# Point mutations in a minibinder against canine oxidized purine nucleoside triphosphate hydrolase

The target is oxidized purine nucleoside triphosphate hydrolase from Canis lupus, and the binder is a 70-residue minibinder. Every structure and outcome here is computed, and none is measured.

Target sequence: MGTSRLYTLVLVLQPERVLLGMKKRGFGAGRWNGFGGKVQEGETIEDGAKRELREESGLTVDTLHKVGQIMFEFVGEPELMDVHIFCTDSVQGTPVESDEMRPQWFQLDQIPFTDMWPDDSYWFPLLLQKKKFHGYFRFQGPNTILDYTLREVDKL

Starting design: MSSSSSLSPEDREELRRLYRELVPKAIRQFDAVLRKRGLNRAANPAPRALMIKSYLELAERRVEARRRAR

Predicted starting complex, target first:
Amino acid sequence: MGTSRLYTLVLVLQPERVLLGMKKRGFGAGRWNGFGGKVQEGETIEDGAKRELREESGLTVDTLHKVGQIMFEFVGEPELMDVHIFCTDSVQGTPVESDEMRPQWFQLDQIPFTDMWPDDSYWFPLLLQKKKFHGYFRFQGPNTILDYTLREVDKL
Amino acid sequence: MSSSSSLSPEDREELRRLYRELVPKAIRQFDAVLRKRGLNRAANPAPRALMIKSYLELAERRVEARRRAR
């Protein structure tokens, strides 16, 4: 029997570009990712997503749109990661480097998938197509996907 | 793709040009991920096709954006 923990992930996605951050330390260091982290007690998932976006990039946002949910299992780790994925095309401020992340805009045909988590290549296309999705990925270490499921959904 | 049948000849040609540019790029990007991570490309045909589709849709959006700006 596994327990899970709530995480957020925010993609700032505009018509021709997406904002990613180079993770500078900790889990996922060396990879480009969206902005997010653990949901704290006493906040909603969406509020946690906004807080993490502000902390990691300096950006604020009024409304986030739910676009996906992916459960991650890492073999040997007892706790699953229940990641809630949000998107927005409109933010306030200019991206600022933090101790955790170095933000950078990427053109949509130049997304650095080889320097991202490997599951991103599977679901980013759905994000770019404005589809909503549910997923599951089982990893052995940081590079190997053992199995997965991924499906489009009408509602989250 | 019913939207392509409503485009001008010039817009349809631009769409074909973008397809010729972007589809090989999508293939190269996805295949590079598989190579770097050692993933079996033969066992993952659906994600590869999905990557190609997203680039086709990007091309369509670019042509539509240019048409609306005229």
């Amino acid at each position: 029997m596994g327990t899970s923990r709530l995480y957020t992930l925010v993609l700032v996605l505009q018509p021709e570009r997406v904002l990613l951050g180079m993770k500078k330390r900790g889990f996922g260091a060396g990879r480009w990712n969206g902005f997010g982290g653990k949901v704290q007690e006493g906040e909603t998932i969406e509020d946690g997503a906004k807080r993490e976006l502000r902390e990691e990039s300096g950006l604020t946002v009024d409304t986030l749109h739910k676009v996906g949910q992916i459960m991650f299992e890492f073999v040997g780790e007892p706790e699953l990661m229940d990641v809630h994925i949000f998107c927005t095309d409109s933010v306030q401020g200019t991206p600022v480097e933090s101790d955790e992340m170095r933000p950078q805009w990427f053109q949509l045909d130049q997304i650095p998938f080889t320097d991202m988590w490997p599951d991103d290549s599977y679901w980013f296309p759905l994000l770019l197509q404005k589809k909503k999705f549910h997923g599951y990925f089982r990893f052995q270490g940081p590079n190997t996907i053992l199995d997965y499921t991924l499906r489009e959904v009408d509602k989250l | 793709m019913s939207s392509s049948s409503s485009l001008s000849p010039e817009d349809r040609e631009e769409l074909r040009r973008l397809y010729r540019e972007l589809v090989p790029k999508a293939i190269r990007q996805f295949d590079a991920v598989l190579r770097k991570r050692g993933l079996n490309r033969a066992a993952n045909p659906a994600p590869r096709a999905l990557m190609i589709k997203s680039y086709l849709e990007l091309a369509e959006r670019r042509v539509e954006a240019r048409r609306r700006a005229r």

The starting design lays two helices and their connecting loop against the target. On binder helix 1, F30 and V33 cover a patch formed by target F113, T114 and S121, while Q29, K36 and R37 hydrogen-bond to the backbone of the target loop spanning I111 to M116. Binder N44 and P47 rest on target Y122. Along helix 2, binder L50, M51 and S54 gather around target P125. Binder K25 and R62 both form salt bridges with target D109.

Each mutant is made from the running best and compared with it, beginning with this design. All mutations are in the binder.

## 1. M51→F

M51→F comes out behind in the prediction. The methionine on helix 2 lies against target F113, S121 and P125, whereas the phenylalanine mutant cannot be placed reliably on the target. Both side chains are hydrophobic, so shape is the likely problem: a rigid ring may not fit where a flexible chain does.

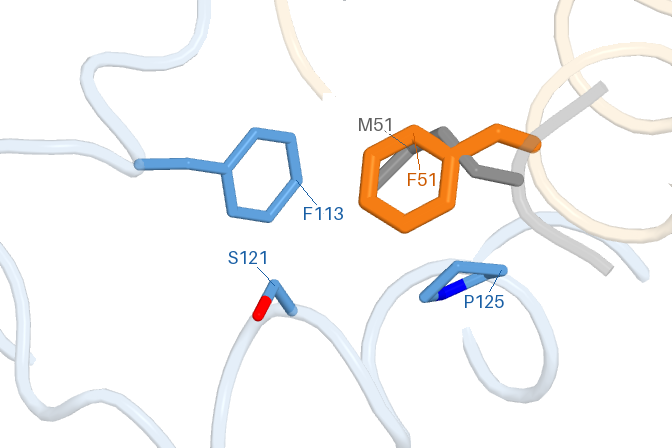
M51→F beside target F113, S121 and P125, with the old side chain in gray, the new one in orange and target residues in blue. These views use one predicted model apiece and draw its polar contacts as dashes; the text follows the consensus of the predictions, so the two can differ.

## 2. A32→S

With A32→S, predicted binding is reduced. The alanine on helix 1 only grazes target T114, and the mutant has no dependable bound arrangement. So slight a contact does not explain the loss, though serine's lower helix propensity may contribute.

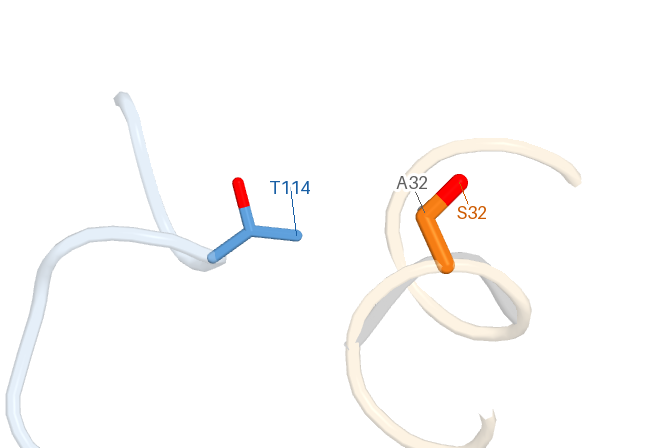
A32→S beside target T114.

## 3. K36→S

K36→S reduces predicted binding. The helix 1 lysine leans on target T114, hydrogen-bonds to its backbone and forms a salt bridge with target D115. The mutant's placement is uncertain, but a short, neutral serine can probably neither span that distance nor complement the acid.

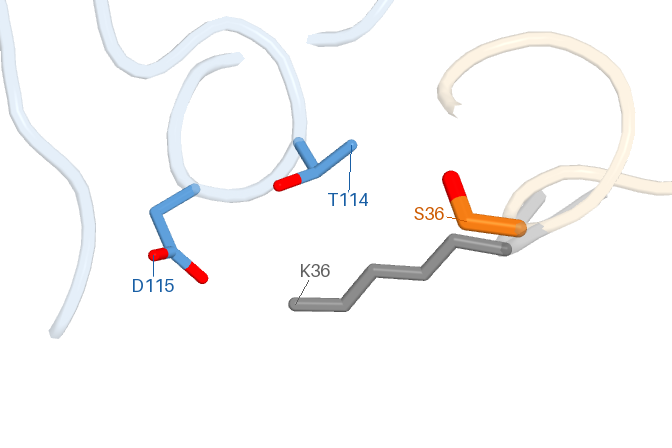
K36→S with target T114 and D115.

## 4. M51→I

The M51→I mutant comes out far behind in the prediction. No trustworthy complex emerges to show whether isoleucine reaches the methionine's partners, target F113, S121 and P125. Isoleucine branches close to the backbone, and together with the phenylalanine result this suggests that the site prefers a long, unbranched side chain.

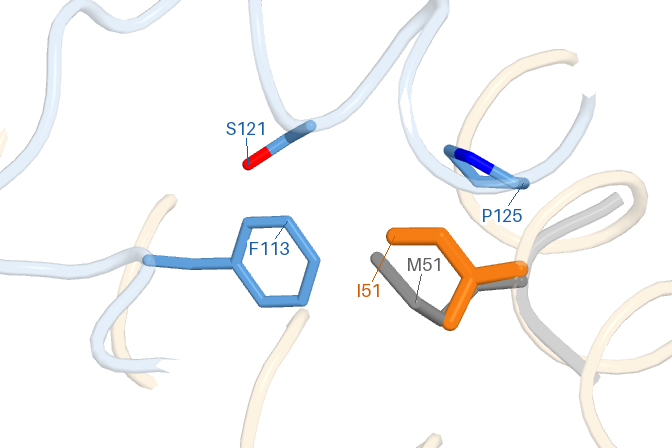
M51→I with target F113, S121 and P125.

## 5. K36→H

Predicted binding is reduced by K36→H. The lysine's hold on target T114 and D115 gives way to a poorly defined complex. Histidine is larger than serine but still shorter than lysine and mostly uncharged, so both substitutions point to a need for reach and positive charge.

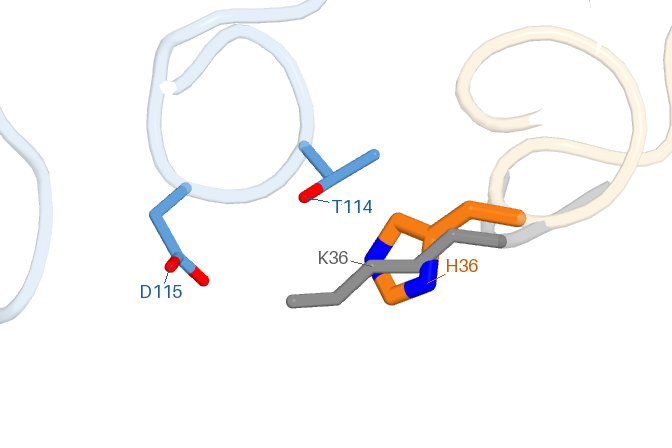
K36→H next to target T114 and D115.

## 6. Q29→F

Q29→F sharply reduces predicted binding. The glutamine on helix 1 hydrogen-bonds to the backbone of target I111, and the mutant finds no convincing position. Phenylalanine cannot supply that bond, and it may also crowd the loop or cover a polar group left without a partner.

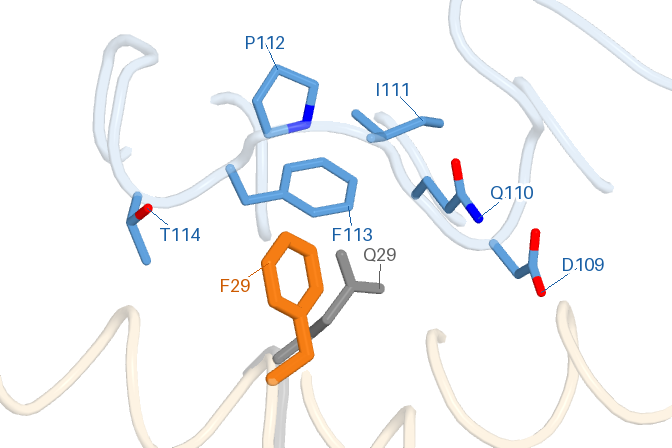
Q29→F alongside target residues D109 through T114.

## 7. S54→D

With S54→D, the design comes out far behind in the prediction. The small serine on helix 2 tucks against target P125, L128 and Q129, and how the mutant sits is unresolved. A plausible cause is the cost of stripping water from a carboxylate beside nonpolar proline and leucine.

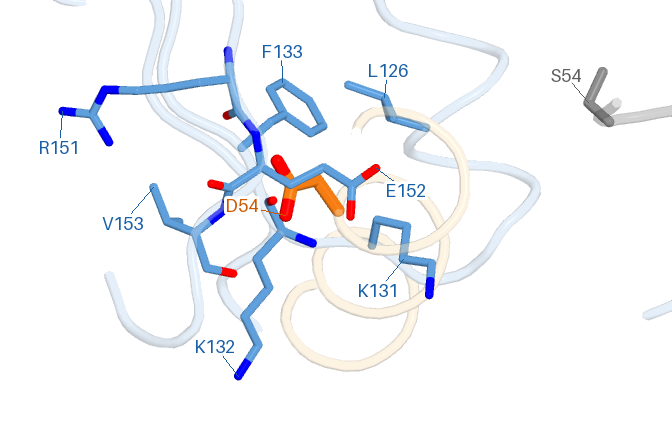
S54→D laid onto the earlier design's pose, with target L126, K131, K132, F133, R151, E152 and V153 drawn.

## 8. S54→H

S54→H comes out behind in the prediction. The serine's fit against target P125, L128 and Q129 is again replaced by an uncertain arrangement. Histidine and aspartate are both larger than serine, so limited room could account for both results. The starting design remains the running best.

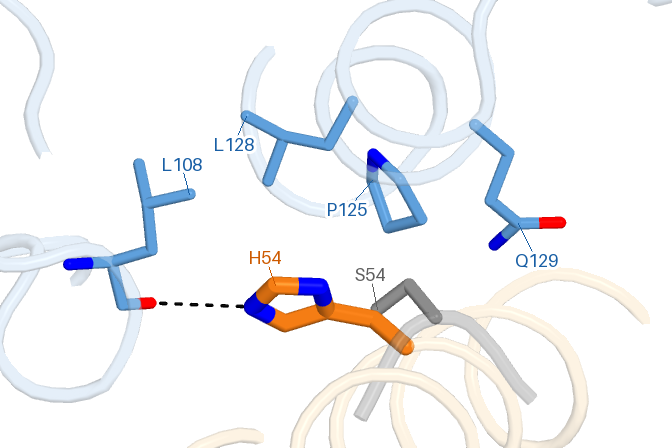
S54→H among target L108, P125, L128 and Q129.

## 9. L50→A

Predicted binding is greatly improved by L50→A, and the mutation is carried forward in the new running best. The helix 2 leucine touches target P125 and L126, and its backbone hydrogen-bonds to target Q129. Alanine keeps the P125 contact and the hydrogen bond but gives up L126. Elsewhere, binder R37 now also rests against target N143.

These small contact changes do not explain so large a gain. One reading is that leucine is too bulky here, while alanine, small and favorable in a helix, lets the binder settle more comfortably.

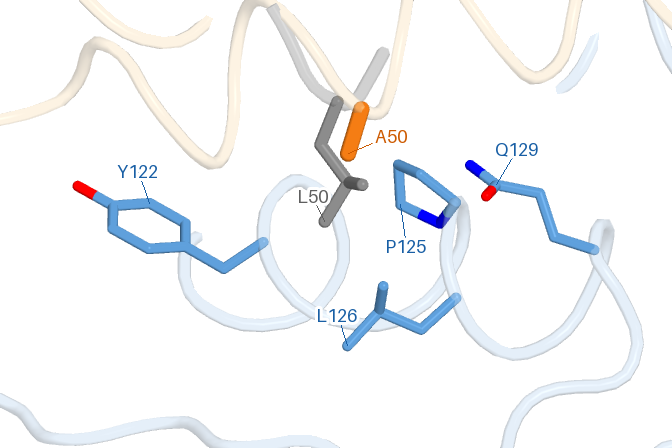
L50→A with target Y122, P125, L126 and Q129.

## 10. M51→F

M51→F, now made next to binder A50, comes out far behind the running best in the prediction. As before, replacing the methionine that meets target F113, S121 and P125 leaves no reliable complex. Trimming the neighboring side chain apparently makes no room for the ring.

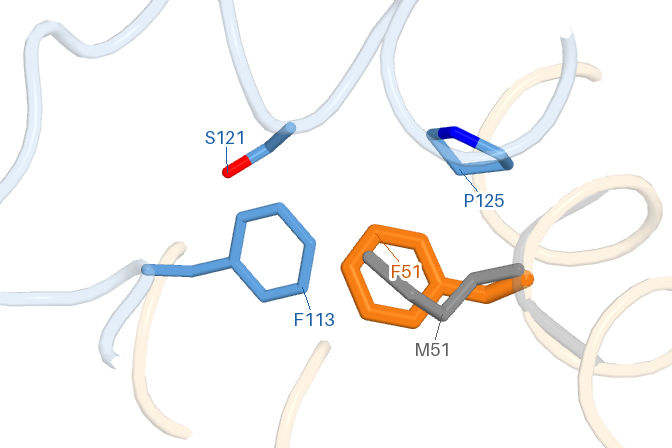
M51→F near target F113, S121 and P125.

## 11. A65→R

A65→R leaves predicted binding essentially unchanged and is not kept. The alanine, late in helix 2, has no lasting contact with the target. Arginine reaches target E16 and forms a salt bridge, and binder R62 also closes on E16, while binder A50 loses touch with target P125. The ion pair may be too exposed to water to add much.

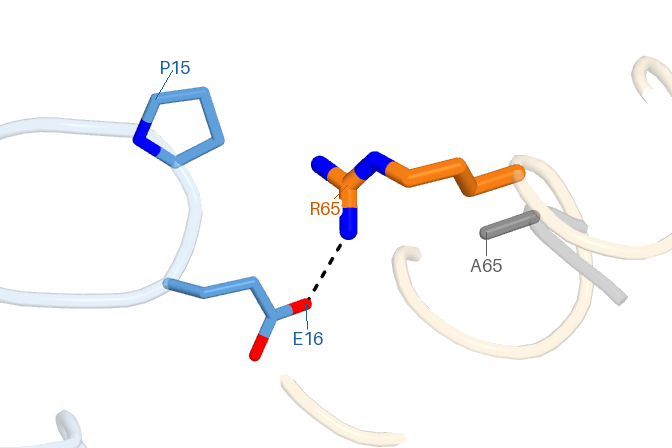
A65→R with target P15 and E16.

## 12. V33→A

The V33→A mutant comes out behind in the prediction. Valine on helix 1 contacts target F113, T114 and S121, and alanine no longer reaches S121. Binder A26, F30 and M51 pick up contacts with target D109, F113 and L128, respectively. Binder E21 moves clear of the like-charged D109, but binder K25 loses its salt bridge to that residue. The smaller side chain seems to let the helices shift into a less favorable fit.

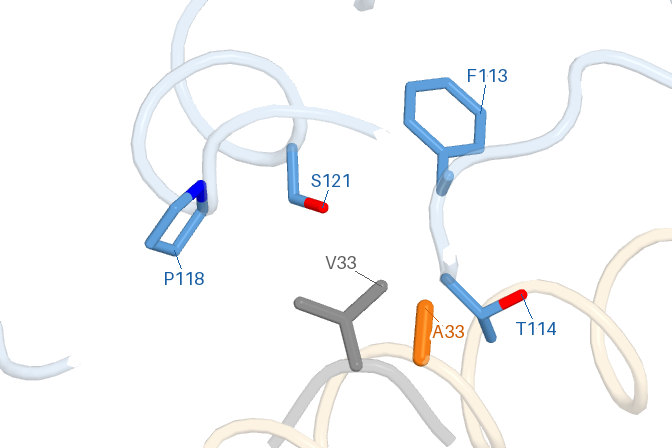
V33→A among target F113, T114, P118 and S121.

## 13. R37→W

R37→W comes out ahead in the prediction and joins L50→A in the running best. The helix 1 arginine hydrogen-bonds to target N143 and to the backbone of target T114 and M116, but it also sits near the positive charge of target R31. Tryptophan drops those bonds and the charge conflict while staying against target P118 and N143.

Relief from repulsion, together with a broad ring suited to lying on proline, probably outweighs the lost hydrogen bonds. This mutant does not separate the two effects.

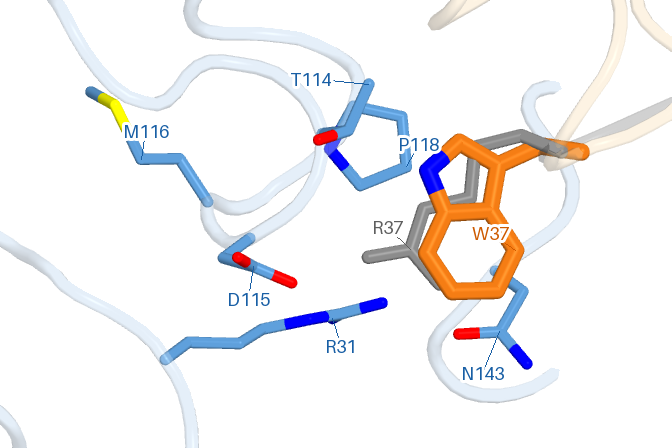
R37→W with target R31, T114, D115, M116, P118 and N143.

## 14. E57→V

Predicted binding is about the same with E57→V, so the glutamate stays. It lies against target Q129 from helix 2, whereas valine only brushes L128 and Q129. Binder R61 gains a hydrogen bond to the backbone of target L128 but approaches the like-charged target K130, and binder A50 parts from target P125. These gains and losses may cancel.

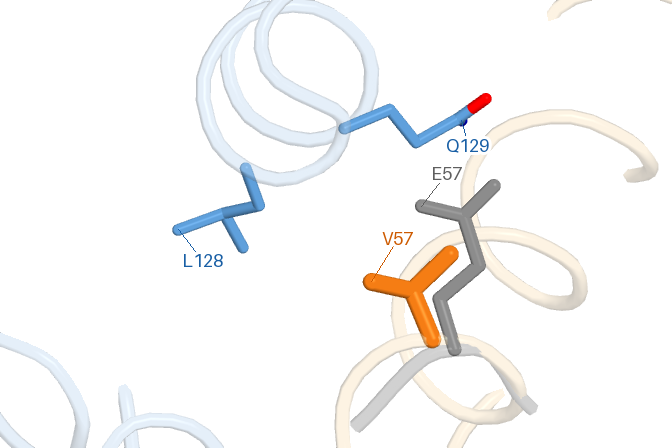
E57→V beside target L128 and Q129.

## 15. A65→R

A65→R, this time in the design carrying W37, comes out level in the prediction and is not carried forward. Where alanine has no stable partner, arginine again forms a salt bridge with target E16. Nothing is lost elsewhere, which supports the idea that this peripheral ion pair is worth little in itself.

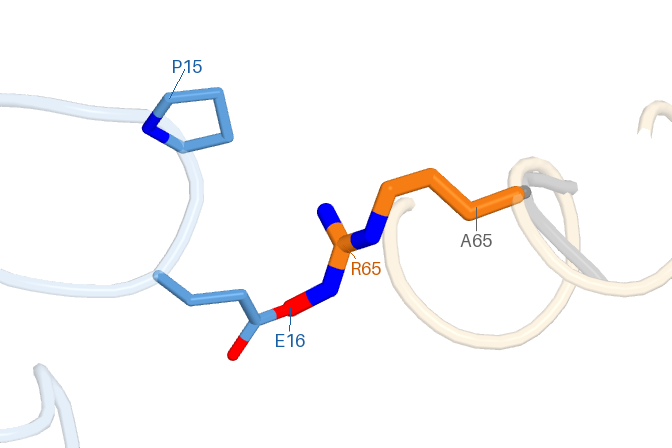
A65→R near target P15 and E16.

## 16. V33→F

V33→F greatly reduces predicted binding. The ring leaves valine's partners, target F113 and T114, and lies on target P118, S121 and Y122. On helix 2, binder P47 loses a contact with target Y148, and A50 loses target P125. Phenylalanine appears too large for the site and may push the other helix out of place. With alanine also behind, a medium size seems to fit best.

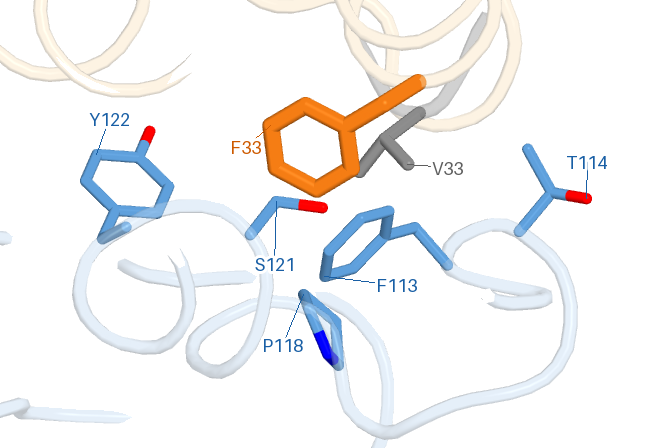
V33→F among target F113, T114, P118, S121 and Y122.

## 17. R48→K

With R48→K, predicted binding is effectively unchanged, and the running best keeps its arginine. Neither side chain engages the target consistently from this helix 2 position, and the charge is conserved. Binder N44 loses its hydrogen bond and packing with target Y122, and binder P47 leaves target Y148, so those contacts may be dispensable.

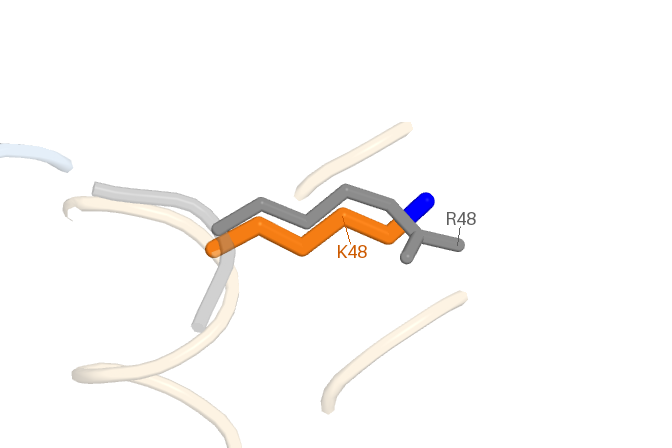
R48→K, with no target residue close enough to be drawn.

## 18. L39→A

L39→A comes out behind in the prediction. In the running best, this loop leucine nestles against target Y122 and I145, and alanine holds neither. Binder V33 also loses target T114, and binder N44 lets go of Y122. Since the N44 contacts vanish without clear cost in R48→K, the missing hydrophobic packing is the likelier cause.

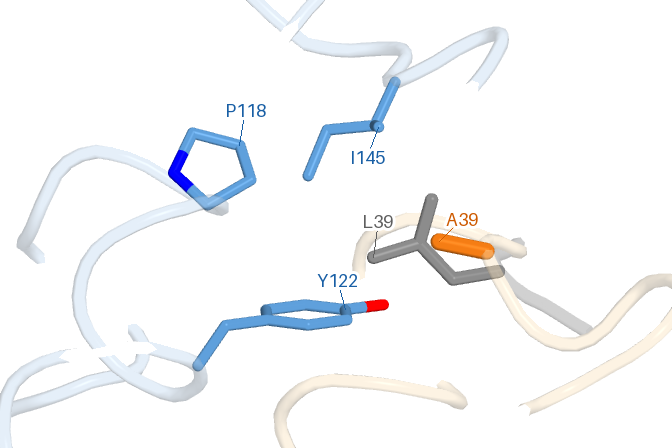
L39→A with target P118, Y122 and I145.

## 19. R35→E

R35→E comes out even with the running best in the prediction and is not adopted. This helix 1 position makes no persistent contact with the target before or after, which probably explains why reversing its charge is tolerated.

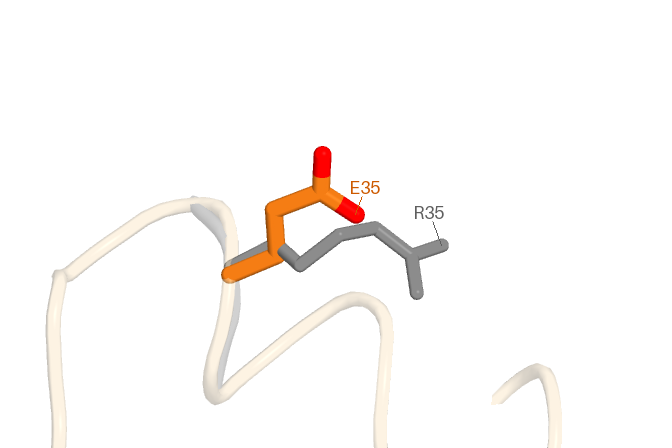
R35→E, with no target residue near enough to show.

## The best design

The overall best carries L50→A/R37→W and comes out far ahead of the starting design in the prediction, with a confidently modelled interface.

Final sequence: MSSSSSLSPEDREELRRLYRELVPKAIRQFDAVLRKWGLNRAANPAPRAAMIKSYLELAERRVEARRRAR

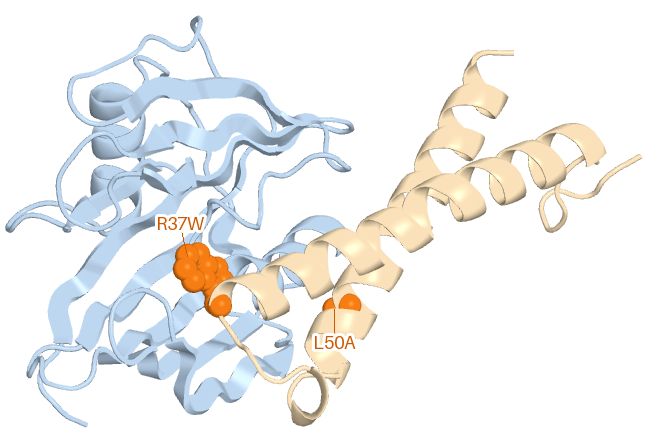
The whole final complex, with the target in pale blue, the binder in pale orange and the side chains changed by L50→A/R37→W as orange spheres.

## What this target wants from a binder

The predictions favor closely sized side chains over target F113, S121 and P125. That means a medium hydrophobic valine at binder position 33, a flexible methionine at 51, and small residues at 50 and 54. Beside this core, they favor larger nonpolar surfaces, with binder W37 on target P118 and N143, and binder L39 on target Y122 and I145.

Along the target loop, the preference is for polar side chains with enough reach: binder Q29 for the backbone of target I111, and binder K36 for target T114 and D115. The salt bridges from binder K25 and R62 to target D109 persist, although no mutant tests them directly.

The predictions disfavor phenylalanine at binder positions 29, 33 and 51, isoleucine at 51, aspartate or histidine at 54, serine at 32, and shorter side chains at 33, 36 and 39. A positive charge near target R31 is probably also best avoided. The mutations tried at binder positions 35, 48, 57 and 65 leave predicted binding about where it is, even when they add a salt bridge.